# An antibody against a bacterial DUF4160 protein

The surface our antibody covered was mostly helical, with lysines and acidic residues set among hydrophobic side chains, and a few strand residues alongside. It belonged to a bacterial DUF4160 domain-containing protein.

The target sequence: MPTVLYISGWRLFFYSNEGSEPIHIHAQKADMECKFWILSEEVDIKEAFSFNLSTSGRKEIRKIIFKNFDLIVDSWNAYFNK

The starting antibody Fv: VH: EVQLVESGGGLVQPGGSLRLSCAASGFDFGDSYIHWVRQAPGKGLEWVASIRVGIGYKSYADSVKGRFTISADTSKNTAYLQMNSLRAEDTAVYYCARDSLLDDDDGNTYEVIDYWGQGTLVTVSS VL: DIQMTQSPSSLSASVGDRVTITCRASQSIYDYLAWYQQKPGKAPKLLIYSASSLASGVPSRFSGSRSGTDFTLTISSLQPEDFATYYCQQDFRRITFGQGTKVEIK

Predicted starting complex, target first:
């Protein structure tokens, strides 16, 4: 489970066995867990699922993902395509 | 106390090279997000390059990509901007800047450039 | 790249006036917008982040707002120390600044 970024208690990561799925990011902080599809051409995200994700937690993780959008895309491509 | 101190500016001919340094103190440099932002005389601010130090992730403005290289040395708490193939339009004051993690009014964390150095002048002239 | 179109490029106003500066993003940037004040010979100073949150130590006469891709910095009662150039900055994807608005006190 390679970690892409750890910030503000959030761990953003991939599962090593999910490389055949569309590009996405998993995130967790405390008991909150979530997964977002990365729409790289649109520069947008779509929630795949979440557990215990509060309204403020969702706002926070969405900001972190958008701020680090290019990092996430580049990290996915580097890990799974090479 | 957070401090960023730029150095290495000066006069250089077109086609020349220069390396800027940004000495950092008062924060965890290894977990930082460092930026170079420049300002040509009488003009506005222009982002140049960024590095997320802890993971070494770098990004560049199109105007400098291929000519400039951002880097960091965590053992010296210093970020660098290597500028090659300099042009007259690269003449500017170069600022080193750092993100802070700030909470917005709803308590959500936001990364934003908060700390700036004093700037160092680079003049590219024949 | 995301363009930030800032207006006006300059303005003159009297002490006590309400001043409004606008910035338009070329696409949605949500609330990933900051405002900076820069005085001659000095580095920029953060005023507003996350579109509307006031940075520490910044007087309450400064405020920021968002409507879609339009962002506004308002100075409710202009003071002599507010003579400066103001920049908006997005960091939704990479970093782009507006071209600046020079505010002159008359």
């Amino acid at each position: 489970m390679p970690t892409v970024l750890y910030i503000s208690g959030w761990r953003l990561f991939f599962y090593s066995n999910e490389g055949s799925e569309p590009i996405h990011i998993h995130a967790q902080k405390a008991d909150m867990e979530c997964k977002f599809w990365i729409l790289s051409e649109e520069v947008d995200i779509k929630e795949a699922f979440s557990f215990n994700l509060s309204t403020s937690g969702r706002k926070e993780i969405r900001k972190i993902i958008f701020k680090n959008f290019d990092l996430i895309v580049d990290s996915w491509n580097a890990y799974f395509n090479k | 106390e957070v401090q960023l101190v730029e150095s290495g500016g000066g006069l250089v001919q077109p086609g020349g090279s220069l390396r800027l340094s940004c000495a950092a103190s008062g924060f965890d440099f290894g977990d930082s997000y460092i930026h170079w932002v420049r300002q040509a005389p009488g003009k506005g601010l222009e982002w140049v390059a960024s590095i997320r130090v802890g993971i070494g992730y770098k990004s560049y403005a199109d105007s400098v990509k291929g000519r400039f290289t951002i880097s960091a040395d965590t053992s010296k708490n210093t970020a660098y901007l290597q500028m090659n193939s300099l042009r007259a339009e690269d003449t500017a004051v170069y600022y080193c800047a750092r993100d802070s993690l700030l909470d917005d009014d709803d308590g959500n964390t936001y990364e934003v450039i908060d700390y700036w150095g004093q700037g160092t002048l680079v003049t590219v002239s024949s | 790249d995301i363009q930030m179109t800032q207006s006006p490029s300059s303005l003159s106003a009297s002490v006590g006036d309400r001043v409004t500066i606008t910035c338009r993003a070329s696409q949605s940037i949500y609330d990933y917008l900051a405002w900076y004040q820069q005085k001659p010979g000095k580095a920029p100073k953060l005023l507003i982040y996350s579109a509307s949150s006031l940075a520490s130590g910044v007087p309450s006469r400064f405020s920021g707002s968002r409507s879609g891709t339009d962002f506004t910095l308002t100075i409710s009662s202009l003071q002599p120390e507010d003579f400066a150039t103001y920049y908006c900055q997005q960091d939704f994807r990479r970093i782009t600044f507006g071209q600046g608005t020079k505010v002159e006190i008359k």

I'll mark heavy-chain residues H: and light-chain residues L:, numbered sequentially along each chain rather than by an antibody scheme. Residues without a prefix are the target's. Every structure and every effect on binding here was computed, and none was measured. Each candidate was compared with the working design, meaning the best one so far.

## CDR-L1 and CDR-H2

We began with L:Asp31Gln, at an aspartate that had no steady contact with the target. Predicted binding was far weaker, and the complex could not be modelled with confidence. Direct contacts didn't explain this; perhaps the negative charge helped at a distance.

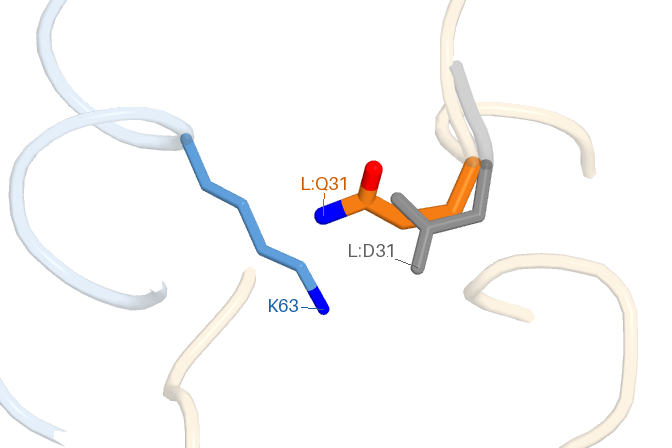
L:Asp31Gln near Lys63, laid onto the earlier pose, with the old side chain gray, the new one orange and target residues blue. These views use one predicted model apiece and draw its polar contacts as dashes; the text counts only contacts that most of the models share.

H:Arg52Tyr replaced an arginine that lay against Leu5 and hydrogen-bonded to Asn68. The calculation strongly disfavored it. No reliable pose emerged, and a rigid ring may have been unable to follow arginine's long, flexible reach.

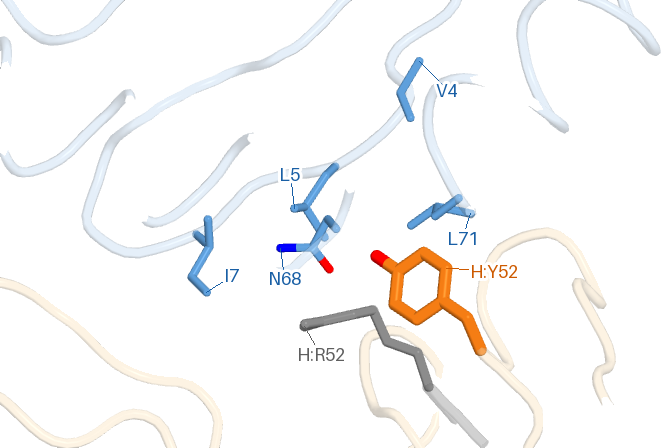
H:Arg52Tyr with Val4, Leu5, Ile7, Asn68 and Leu71.

H:Arg52Leu put an aliphatic side chain in place of that same partner of Leu5 and Asn68. Predicted affinity was lower. Leucine only grazed Leu5, Asn68 and Leu71, and although H:Tyr33 picked up a hydrogen bond to Asn68, contacts elsewhere slipped. The site seemed to need both length and a polar tip.

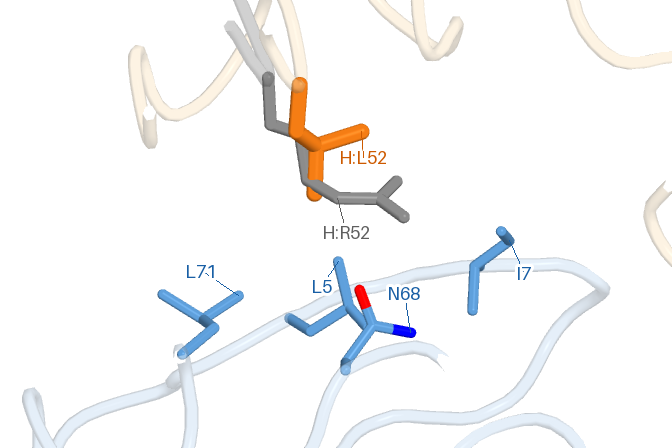
H:Arg52Leu with Leu5, Ile7, Asn68 and Leu71.

## Lys67 and the flanks of the site

H:Asp99Thr removed an aspartate that formed a salt bridge with Lys67. The mutation was predicted to be neutral, so we kept the starting design. Threonine made no lasting contact, and H:Tyr33 came off Lys67. Possibly the lysine's other acidic partner, L:Asp91, was enough.

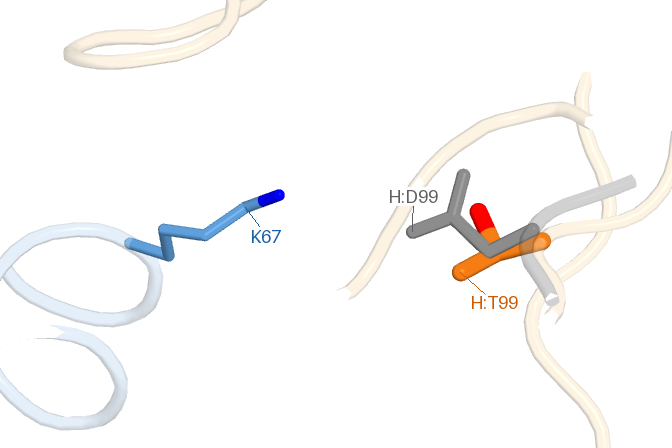
H:Asp99Thr beside Lys67.

With L:Asp31Arg, we reversed the charge of the CDR-L1 aspartate that lacked a steady partner. This candidate was a poorer predicted binder. Arginine found no partner either, and the antibody sat in a different pose. A positive charge may have been unwelcome near such a basic surface.

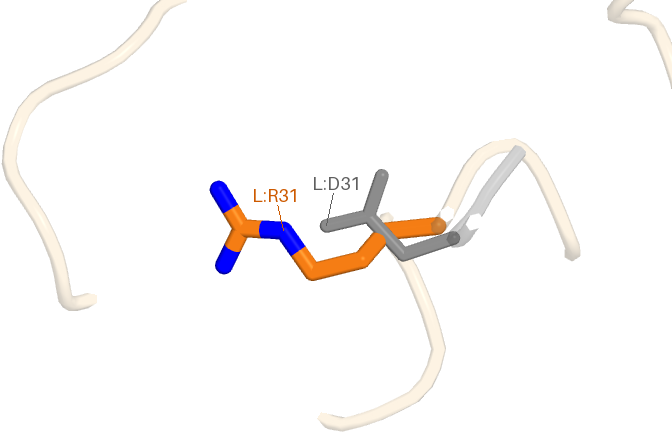
L:Asp31Arg, with the old binder laid onto the new pose and no target residue close enough to draw.

H:Ile55Arg placed a charge where isoleucine had packed against Leu71. Predicted affinity fell sharply. The pose changed, leaving the arginine against Phe66 and near the like charge of Arg62. Giving up a well-matched hydrophobic pairing probably contributed.

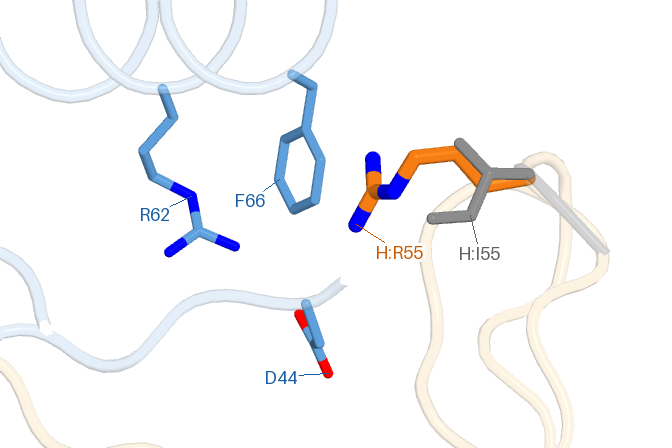
H:Ile55Arg with Asp44, Arg62 and Phe66, the old binder laid onto the new pose.

H:Asp99Ser took us back to the heavy chain's salt bridge with Lys67. Predicted binding was essentially unchanged. Serine had no steady contact, and H:Thr109 and H:Glu111 each lost some of theirs. As with threonine, the bridge looked dispensable.

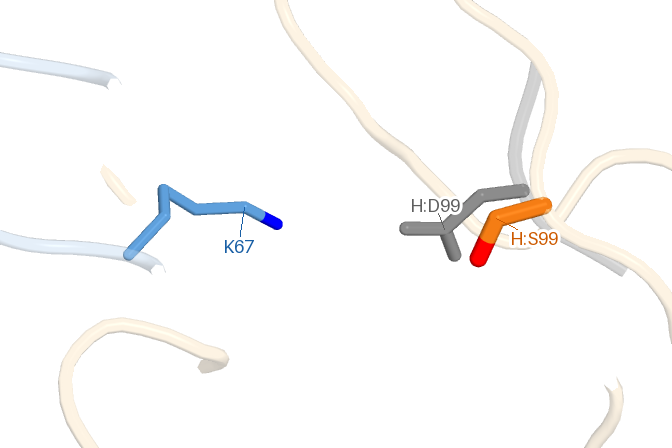
H:Asp99Ser beside Lys67.

L:Asp31Trp brought a large ring to the CDR-L1 position that had stayed clear of the target. It was predicted to be deleterious. Tryptophan did reach Lys63, but L:Asp91 stopped packing on Lys67. Every replacement here had removed the negative charge, which suggested that aspartate mattered electrostatically or helped shape the loop.

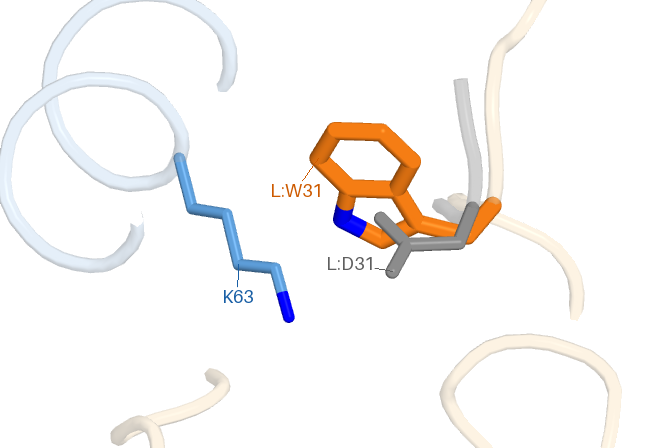
L:Asp31Trp beside Lys63.

H:Glu111Asn shortened and neutralized a glutamate that rested on Ile7 and Lys67, with a backbone hydrogen bond to the lysine. The result was a far poorer predicted binder, with no trustworthy pose. Both reach and charge may have counted.

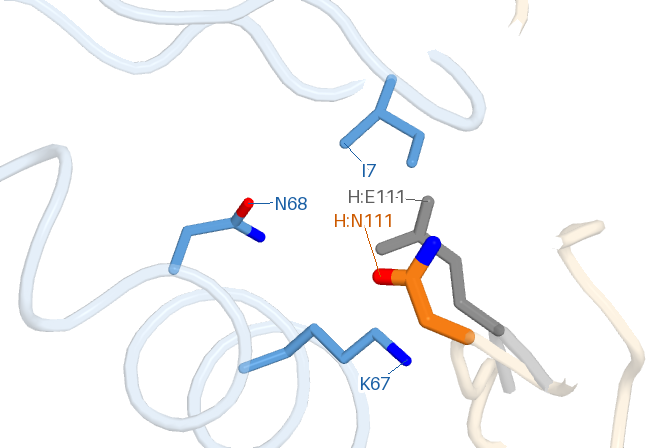
H:Glu111Asn with Ile7, Lys67 and Asn68, laid onto the earlier pose.

## Packing against Lys67, Ile7 and Val43

H:Tyr33Phe took the hydroxyl off a ring that packed on Lys67. The calculation favored it, and it became the working design. Phenylalanine kept that packing, while H:Thr109 lost its hydrogen bond to Ser8. The contacts gave no clear reason, though a plain ring may have been easier to bury against lysine's hydrocarbon stem.

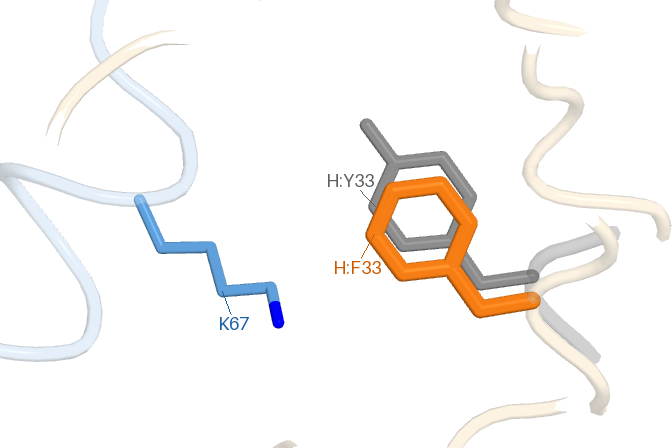
H:Tyr33Phe beside Lys67.

On that background, H:Leu101Phe enlarged a side chain that touched Ile7. Predicted binding was stronger, and we carried the mutation forward. The ring still met Ile7, although H:Arg52 eased off Leu5 and H:Thr109 off Ser8. Its broader face presumably covered the isoleucine better.

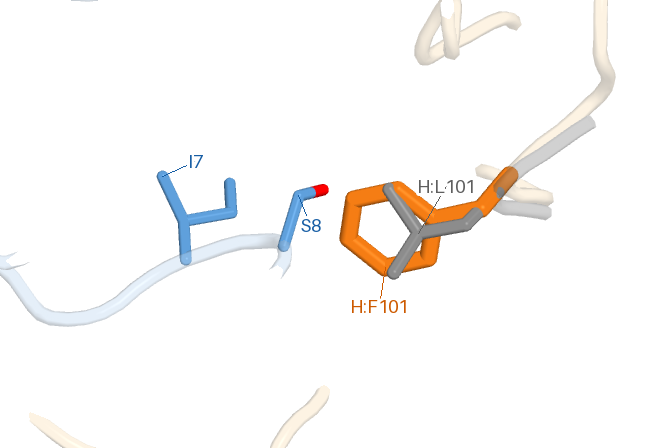
H:Leu101Phe with Ile7 and Ser8.

L:Phe92Trp enlarged the ring that lay against Val43 and Phe66. Predicted affinity dropped. Tryptophan kept Phe66, reached Lys63 and made a backbone-to-backbone hydrogen bond with Lys67, but it left Val43, and L:Tyr30 lost Phe66. The extra bulk probably disturbed this hydrophobic cluster, so new contacts did not add up to a better fit.

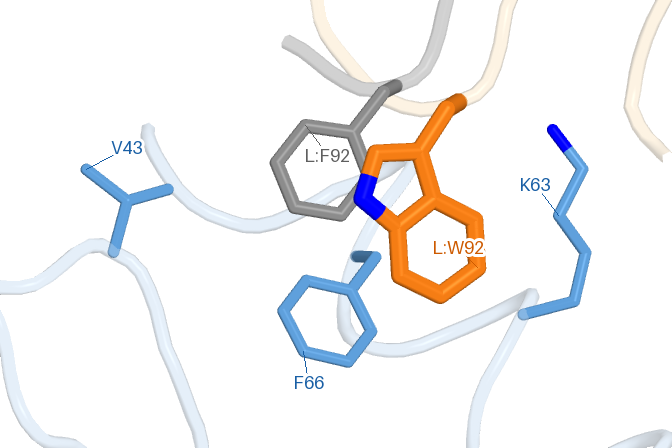
L:Phe92Trp with Val43, Lys63 and Phe66.

Next door, L:Arg93Tyr replaced an arginine that packed on Val43 and formed a salt bridge with Asp70. This was predicted to be beneficial, and it joined the two phenylalanine mutations in the working design. Tyrosine packed on Val43, Phe69 and Asp70 and hydrogen-bonded to the aspartate. Elsewhere, H:Asn108 gained a hydrogen bond to the Ser56 backbone, and L:Tyr30 one to Arg62. A ring with a polar tip seemed well suited to a hydrophobic patch with an acidic edge.

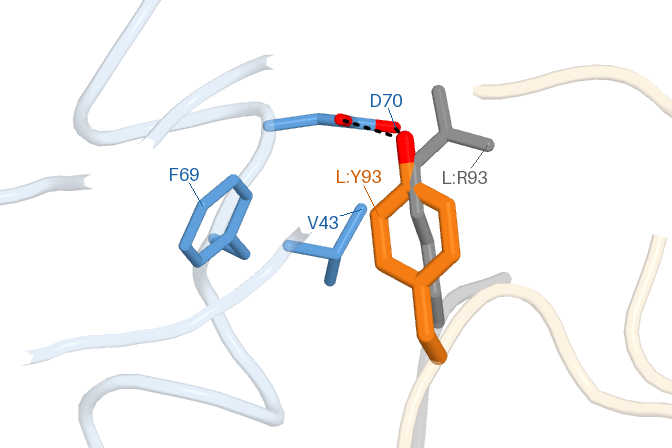
L:Arg93Tyr with Val43, Phe69 and Asp70.

## CDR-H3 and the light chain along the helical face

H:Glu111Gln kept the length but removed the charge of the glutamate touching Ile7 and Lys67. The calculation disfavored it. Glutamine packed on both, but the backbone hydrogen bond to Lys67 disappeared, as did the bond from L:Tyr30 to Arg62. Taken with asparagine, this suggested that length preserved the packing and that charge also mattered beside the lysine.

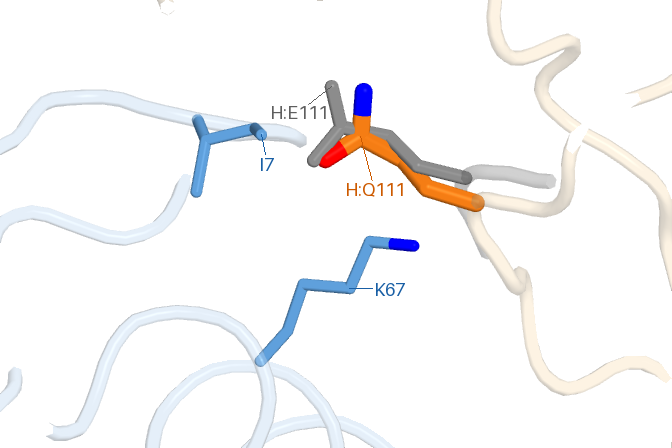
H:Glu111Gln with Ile7 and Lys67.

H:Thr109Arg changed a residue whose backbone hydrogen-bonded to Glu60. Predicted affinity stayed about level, and we kept threonine. The backbone bond survived, which probably explained the tolerance, but arginine added no salt bridge. H:Asp104 lost its bridge to Lys59, and hydrogen bonds to the Ser56 and Lys63 backbones also went.

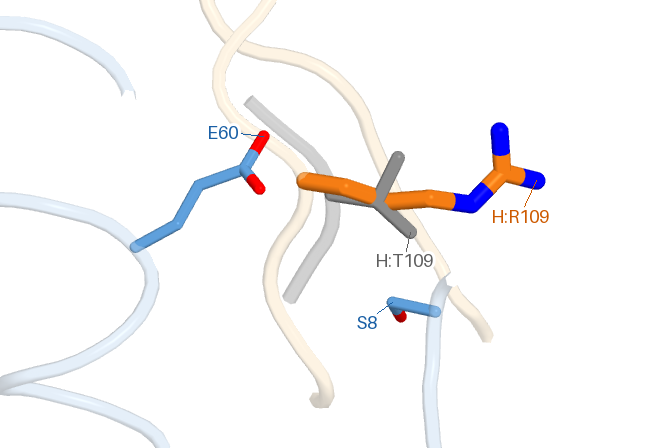
H:Thr109Arg with Ser8 and Glu60.

L:Asp91Glu lengthened the light chain's salt-bridge partner for Lys67. The calculation was indifferent, and aspartate stayed. Glutamate paired with Lys63 instead, while L:Tyr32 lost its hydrogen bond to that residue's backbone. One lysine apparently served about as well as the other.

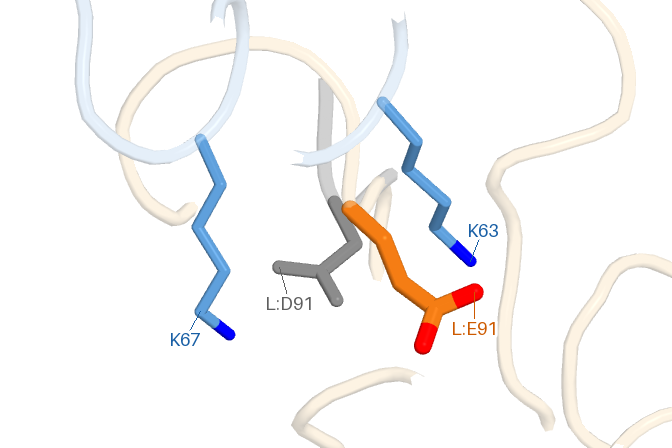
L:Asp91Glu with Lys63 and Lys67.

L:Tyr30Asp removed a ring that packed on Phe66 and hydrogen-bonded to Arg62. The predicted effect was neutral, leaving the working design as it was. Aspartate made no steady contact, L:Tyr32 came off Phe66, and L:Phe92 off Val43. The contacts did not explain why those losses cost so little.

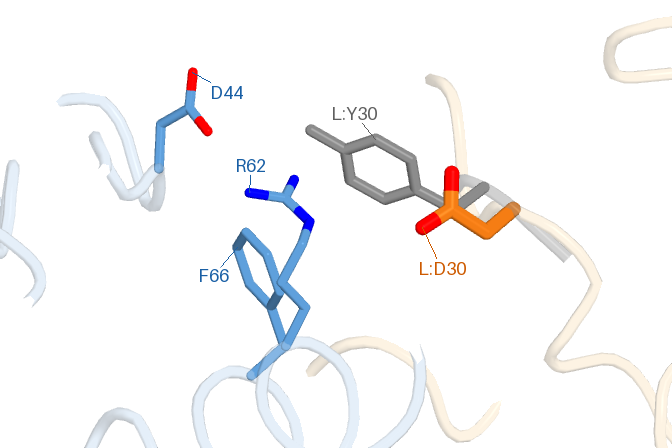
L:Tyr30Asp with Asp44, Arg62 and Phe66.

## What this target wants from a binder

The best design carried H:Tyr33Phe, L:Arg93Tyr and H:Leu101Phe. It was a far better predicted binder than the start, with a confidently modelled interface.

Its sequence: VH: EVQLVESGGGLVQPGGSLRLSCAASGFDFGDSFIHWVRQAPGKGLEWVASIRVGIGYKSYADSVKGRFTISADTSKNTAYLQMNSLRAEDTAVYYCARDSFLDDDDGNTYEVIDYWGQGTLVTVSS VL: DIQMTQSPSSLSASVGDRVTITCRASQSIYDYLAWYQQKPGKAPKLLIYSASSLASGVPSRFSGSRSGTDFTLTISSLQPEDFATYYCQQDFYRITFGQGTKVEIK

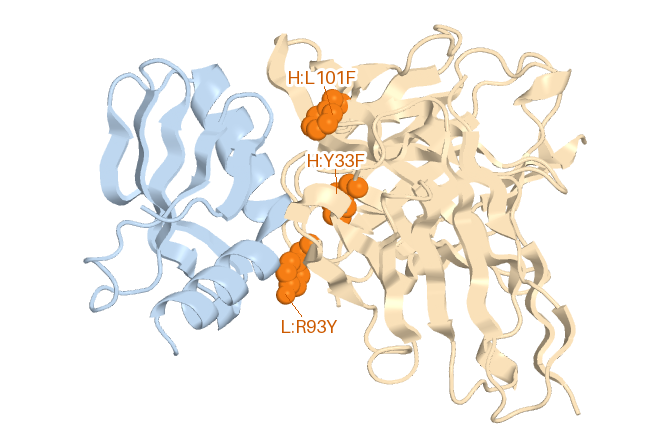
The final complex, with the target pale blue, the binder pale orange and side chains that differ from the start as orange spheres.

So what did the predictions favor? They favored aromatic rings matched to their patches: H:Phe33 on Lys67, H:Phe101 on Ile7, L:Phe92 on Val43 and Phe66, and L:Tyr93 across Val43, Phe69 and Asp70. In CDR-H2, they preferred the long, polar-tipped H:Arg52 at Leu5 and Asn68, and the hydrophobic H:Ile55 at Leu71.

They also favored keeping the acids H:Glu111, beside Lys67, and L:Asp31, despite its lack of direct contact. There was more freedom at H:Asp99, H:Thr109, L:Tyr30 and L:Asp91, at least for the single mutations tried.

The things to avoid, by these calculations, were removing the charge of H:Glu111 or L:Asp31, trading H:Arg52 for a ring or a shorter hydrophobe, putting a positive charge opposite Leu71, and crowding the Val43 and Phe66 patch with a ring larger than L:Phe92.